The target is a DUF2442 domain-containing protein from Bacteroidota, or possibly one domain of it: MENIKRIWLTDEAVCIETKDGKTGKEYFTDYPSLKNATPGQREKYITSPFGIHWPDLDEDLSFGGFFRPKPEPTEIVKTFRKLHELNISAFARRLGISQPLMAAYLNGSKSPGEKRKKEIEKELHRIGQELIEISF

The starting binder is a 70-residue minibinder: SKLIEYLSFLDEVAKDFNEEHMEELFDKAQEFKKAYNGEPKSEEERKLRERVRKLFRELIEKMLELLKKQ

A model of the two together, with the target as the first chain:
Amino acid sequence: MENIKRIWLTDEAVCIETKDGKTGKEYFTDYPSLKNATPGQREKYITSPFGIHWPDLDEDLSFGGFFRPKPEPTEIVKTFRKLHELNISAFARRLGISQPLMAAYLNGSKSPGEKRKKEIEKELHRIGQELIEISF
Amino acid sequence: SKLIEYLSFLDEVAKDFNEEHMEELFDKAQEFKKAYNGEPKSEEERKLRERVRKLFRELIEKMLELLKKQ
């Protein structure tokens, strides 16, 4: 059992600090329930000696899991971690793929092929161009 | 299958319900959700996934309640 000093949320992640000064984070993009949650829903967690729990989202993160080795994130994953305003379900619809498939790409359980990577990139660029063209 | 392994594990936790299983229960629940986030291959798999999910939730809630009494 980890001896936890504090827990806090950022736009990208839930973070913890142990009493001996170790810090760890878990990114919302790795957990569809948390990625799709509002900031208010993310704040409604409870703690136990073993982890952080969101009963309303059916999500539980062990403290030990914050410190287990993880694969190096792909550039796509790094990008989506920063795009906290982007709804994953909506982005999946723009690509014409299911939300579960998009979520699998973002949590690392599946890797997009080269064609799919280019489709994701093009769609991100298209969104960016749409933003540039906004006029009121 | 891996889903049957989860059911077997959950049955063991239910039969010997105590704090020793807490970290493993939370870790396996997390593992399950990551592994089975895509489309199910069949209606049978969908039903099995839902049963596993429900059992994890039920046991986690009972474990959290047990921890509150400490």

Binder helices 2 and 3 lie against a target surface that combines the rings of Tyr31, Phe50 and His53 with acidic Asp58, Glu59 and Asp60, and with Ser62 and Arg68. All structures and outcomes here are computed, with no affinity measurement behind them. Each candidate is made from, and compared with, the best design so far, called the reference.

Gln30Ile + Lys33Gln + Asn37Phe is predicted to diminish binding sharply. In the reference, Gln30 on helix 2 hydrogen-bonds to target Tyr31, and Lys33 forms a salt bridge with target Asp58. Neither replacement can do the same, a plausible cost, although the candidate cannot be placed reliably.

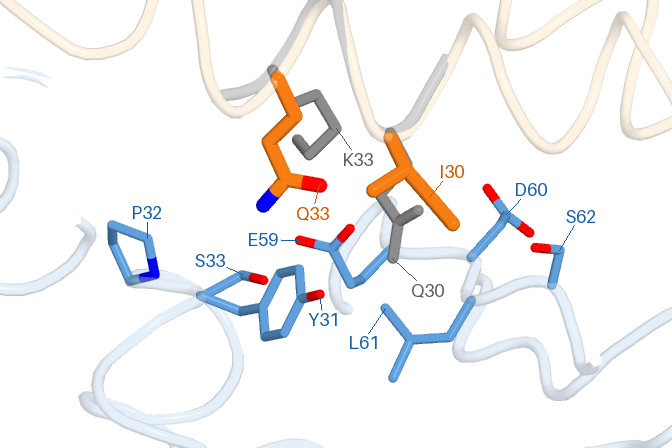
Gln30Ile and Lys33Gln, overlaid on the reference pose near target Tyr31 and Glu59, with old side chains gray, new ones orange and target residues blue. Dashes in these pictures mark polar contacts in a single prediction; only those that persist from model to model count as bonds in the text.

With Glu23Asp + Asn37His, predicted binding diminishes. The loop histidine reaches target Ala103 and Ala104, which asparagine only grazed. On helix 2, however, the shorter Asp23 touches target Phe50 and gives up the salt bridge to Arg68, perhaps outweighing that gain.

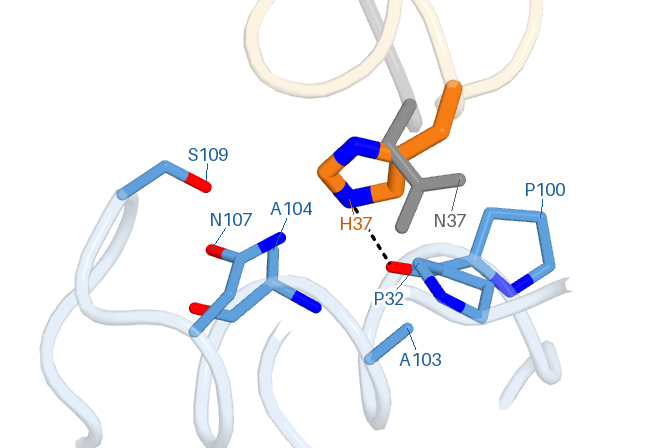
Asn37His beside target Ala103 and Ala104.

Phe26His + Arg53Gln is predicted to diminish binding greatly. No dependable pose emerges, but helix 2 loses a hydrophobic ring that lay against target Phe50 and His53, and helix 3 loses a charge paired with target Asp58. Either could matter.

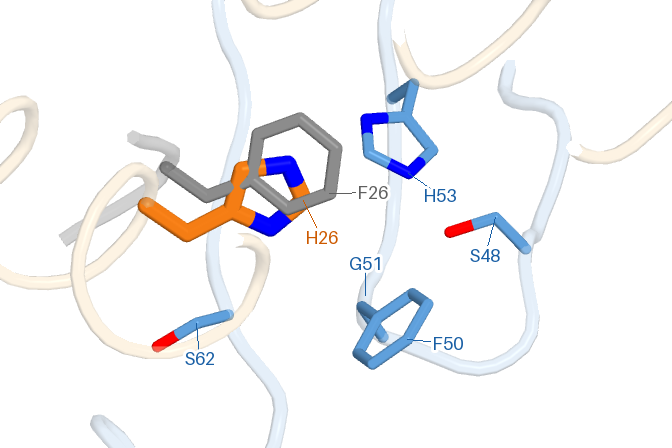
Phe26His near target Phe50 and His53.

Asp27Gln + Gln30Met + Glu61Val also diminishes predicted binding. Binder Asp27 engaged target Ser62 and Arg68, and neutral glutamine cannot keep the salt bridge. Methionine is ill suited to Gln30's hydrogen bond, while Glu61 on helix 3 was peripheral. The new arrangement is uncertain.

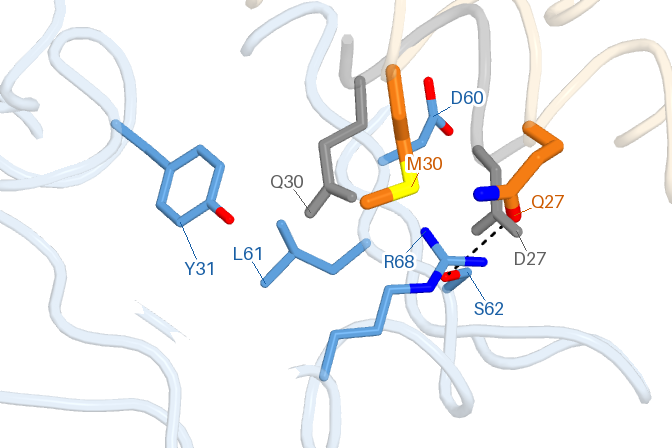
Asp27Gln and Gln30Met near target Tyr31, Ser62 and Arg68.

For Lys34Leu + Ile60Thr, the prediction is diminished binding, again without a trustworthy pose. Leucine lacks the amine through which Lys34 hydrogen-bonded to target Tyr31, and threonine offers less nonpolar surface where binder Ile60 met target Asp60.

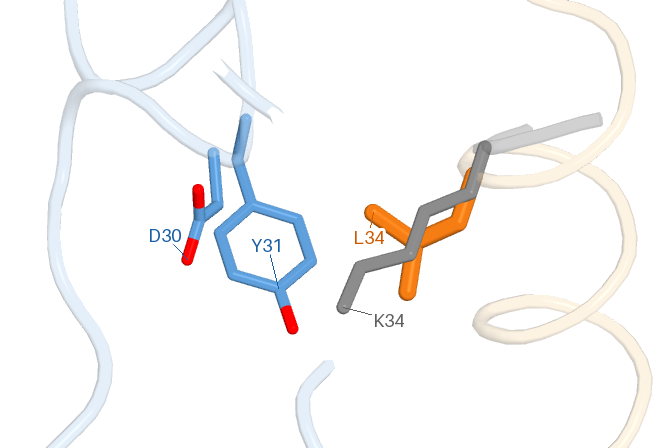
Lys34Leu beside target Asp30 and Tyr31.

Glu23Asp + Arg53Leu is expected to diminish binding severely. The complex is unresolved, but the changes shorten the partner of target Arg68 and remove a partner of target Asp58, so two salt bridges may fail together.

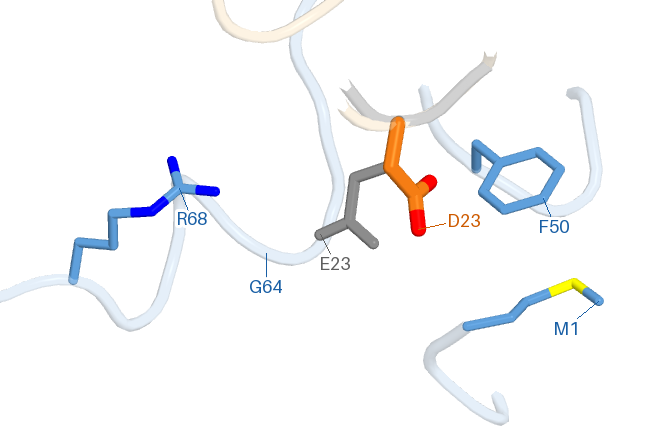
Glu23Asp, overlaid on the reference pose near target Phe50 and Arg68.

Lys33Glu + Glu61Gly brings a large predicted fall in binding. A negative charge replaces the lysine facing target Asp58 and Glu59, inviting repulsion, and glycine may loosen helix 3. Both explanations rest on chemistry, since the pose is unreliable.

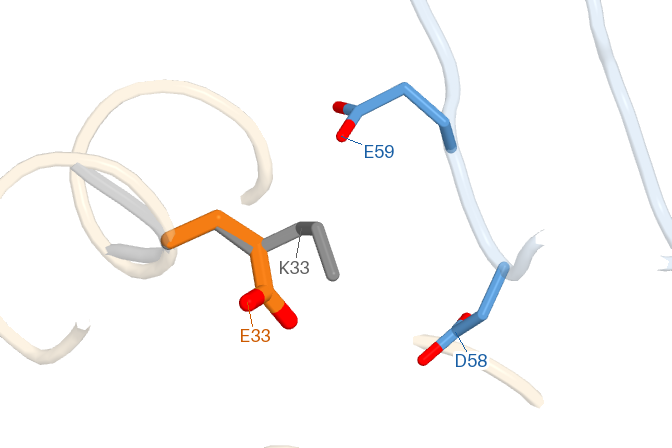
Lys33Glu, overlaid on the reference pose beside target Asp58 and Glu59.

Gln30Ser + Asn37Val is predicted to boost binding greatly and becomes the reference. Serine trades the hydrogen bond to target Tyr31 for bonds to Glu59 and the Asp60 backbone, while valine settles against target Pro32 and Pro100. Binder Glu19 also reaches target Phe50, and binder Phe26 reaches Ser62. A small polar residue may let helix 2 sit closer while valine suits the nonpolar prolines, but their shares cannot be separated.

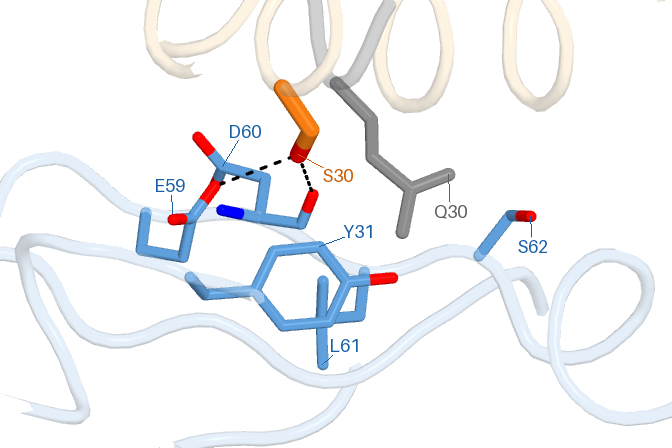
Gln30Ser among target Tyr31, Glu59 and Asp60.

Under Lys33Met + Ala35Glu, predicted binding diminishes steeply, and no convincing pose remains. Methionine cannot supply Lys33's hydrogen bond to the target Asp58 backbone. Glutamate also adds bulk and charge where Ala35 merely brushed target Ser109.

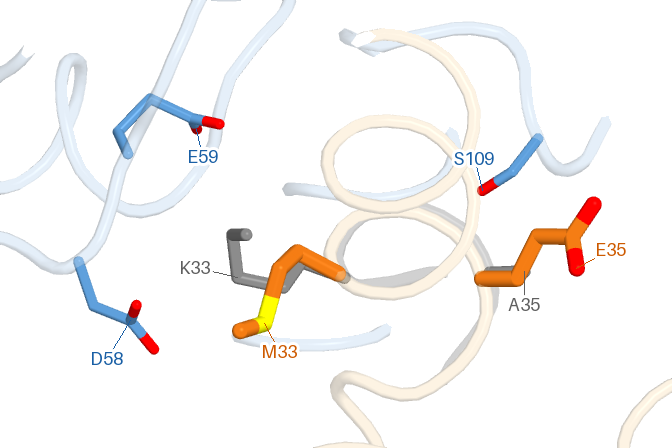
Lys33Met and Ala35Glu, overlaid on the reference pose near target Asp58, Glu59 and Ser109.

Asp27Glu + Leu64Phe boosts predicted binding, and both changes are carried forward. Glu27 retains the bonds to target Ser62 and Arg68. On helix 3, leucine reached only target His53, whereas phenylalanine also covers Ile46, Thr47 and Ser48, probably burying more of that strand surface. The pose shifts: binder Phe26 gains target Gly51 and Ile52, while Ser30 releases target Tyr31 and Glu59.

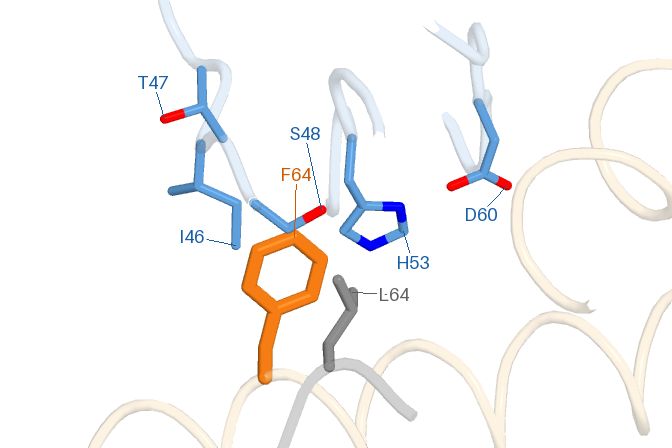
Leu64Phe against target Ile46, Thr47, Ser48 and His53.

Val37Asn + Phe64Leu is predicted to diminish binding substantially. Restoring these starting residues leaves position 37 touching target Pro32 without Ala103, and position 64 touching only target His53. Binder Phe26 also loses its added contacts, suggesting that one or both nonpolar groups help seat the whole binder.

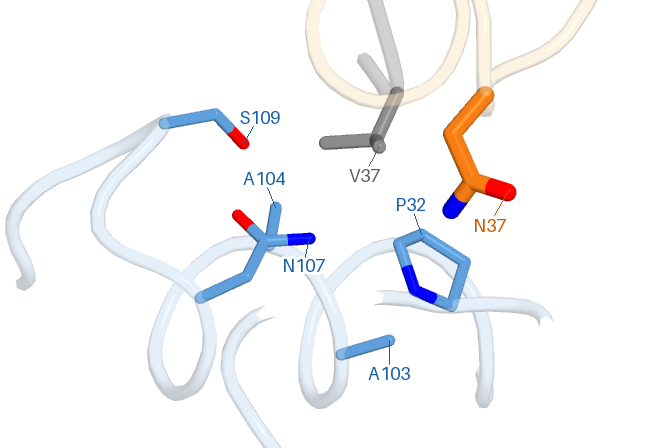
Val37Asn near target Pro32 and Ala103.

With Glu39Tyr + Arg53Asp, modelled binding diminishes markedly. In the loop, tyrosine still touches target Ser98 but loses glutamate's hydrogen bond to it and the contact with Pro100. Asp53 puts a like charge beside target Asp58, probably turning attraction into repulsion.

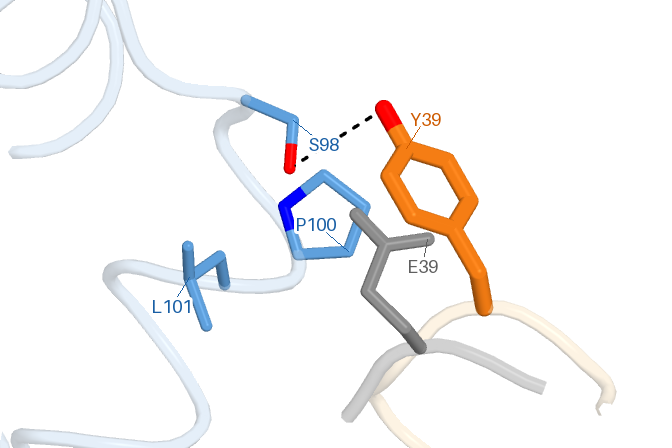
Glu39Tyr near target Ser98 and Pro100.

Arg53Asn + Phe64Tyr + Leu67Met is likewise predicted to diminish binding heavily. Tyrosine keeps phenylalanine's partners, and Met67 on helix 3 makes fuller contact with target Ser48 and Pro49. Asn53 hydrogen-bonds to target Asp58 but forms no salt bridge. Lost charge is the likeliest cause, though the added hydroxyl is not cleared.

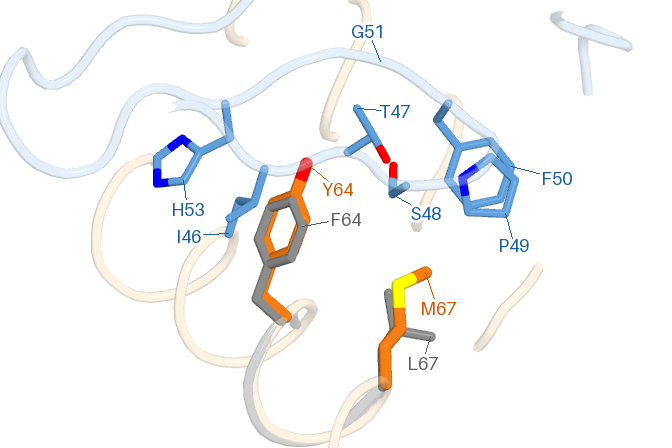
Phe64Tyr and Leu67Met near target Ser48, Pro49 and His53.

Glu19Asp + Glu61Leu leaves predicted binding essentially unchanged, so the reference stands. Position 19 loses a faint contact with target Phe50, and position 61 still only skims target His53, consistent with both lying at the rim.

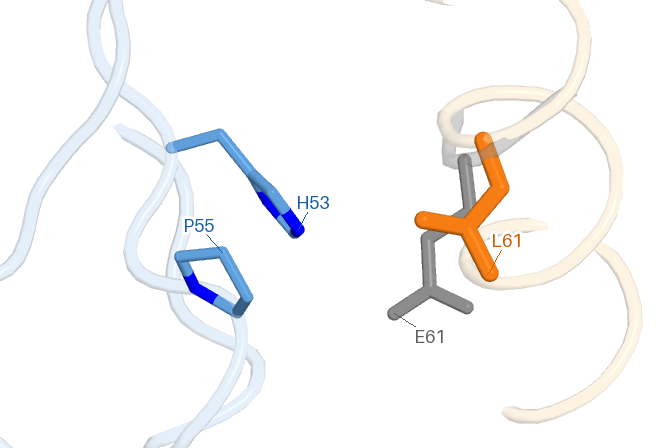
Glu61Leu near target His53 and Pro55.

Phe26His + Glu39Asp diminishes predicted binding by a wide margin. Asp39 preserves the contacts with target Ser98 and Pro100, but His26 loses target Gly51, Ile52, Asp60 and Leu61. The smaller, more polar ring probably fills this site poorly, and new salt bridges from binder Lys33 and Arg57 do not compensate.

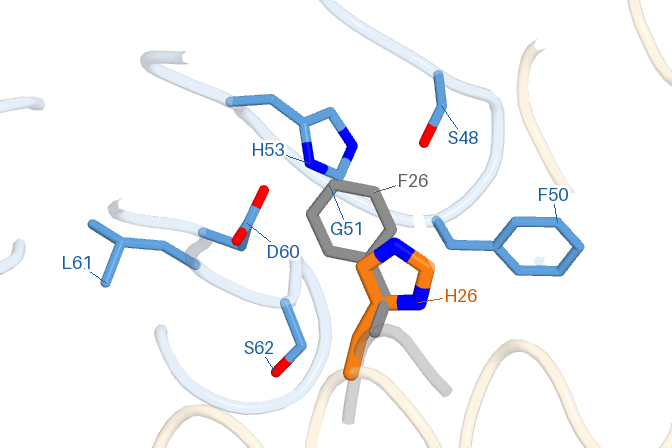
Phe26His among target Phe50, Gly51, His53 and Leu61.

Glu23Val + Phe26Trp + Glu39Asp is predicted to boost binding and becomes the reference. Valine offers target Phe50 a nonpolar neighbour, at a position where glutamate no longer paired with Arg68. Tryptophan keeps most of phenylalanine's partners, exchanging target Leu61 for Ser48. Asp39 holds the same contacts as in the previous candidate, so the gain more likely comes from position 23 or 26.

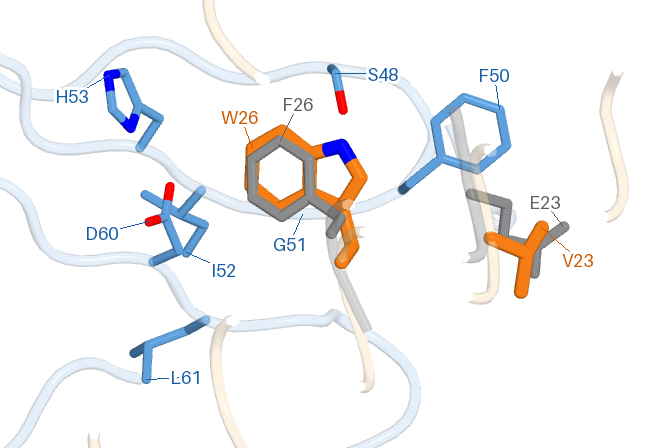
Glu23Val and Phe26Trp near target Ser48, Phe50 and His53.

Trp26Phe + Ser30His + Phe64Leu produces a large predicted drop in binding. The changes shrink both side chains lying over target Ser48 and His53, and put a ring where serine bonded to the target Asp60 backbone. Lost coverage and crowding are plausible, but the pose is too doubtful to distinguish them.

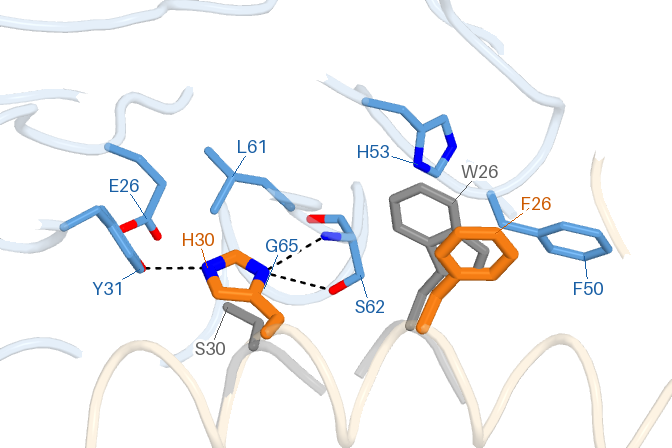
Trp26Phe and Ser30His near target Tyr31, Phe50 and His53.

The best design therefore carries Glu23Val + Phe26Trp + Asp27Glu + Gln30Ser + Asn37Val + Glu39Asp + Leu64Phe. It has a confidently modelled interface and is predicted to bind far better than the start.

Its sequence is: SKLIEYLSFLDEVAKDFNEEHMVELWEKASEFKKAYVGDPKSEEERKLRERVRKLFRELIEKMFELLKKQ

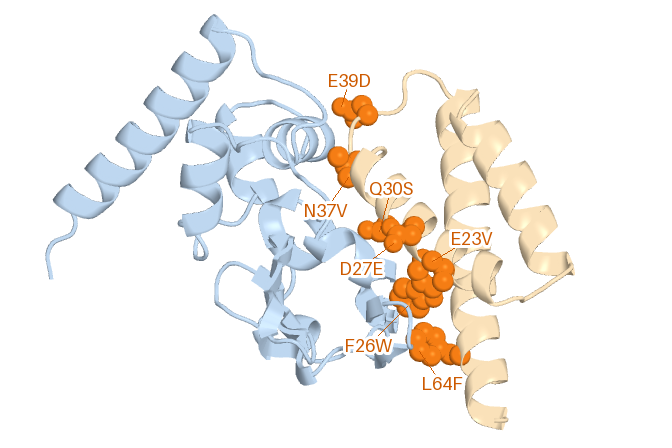
The final complex, with the target pale blue, the binder pale orange and side chains that differ from the start as orange spheres.

The predictions favor large hydrophobic rings on the target's strands: binder Trp26 across Ser48, Phe50 to His53, Asp60 and Ser62, and binder Phe64 over Ile46 to Ser48 and His53. Nonpolar binder residues at 22, 23 and 63 surround target Phe50, and Val37 suits target Pro32, Ala103 and Ala104.

Around this core, the models favor binder Lys33, Arg53 and Arg57 facing the acidic patch at target Asp58. They also favor an acid at binder position 27 for target Ser62 and Arg68, a small hydrogen-bonding residue at 30 for the target Asp60 backbone, and an acid at 39 for target Ser98. Binder Lys34 and Ile60 appear worth keeping, while positions 19 and 61 seem more tolerant.

The changes to avoid, on these predictions, are removing or reversing the positive charge at binder position 33 or 53, placing histidine at 26, enlarging Ser30, and returning 37 and 64 to asparagine and leucine. Because every candidate combines changes, each single-position preference remains an inference.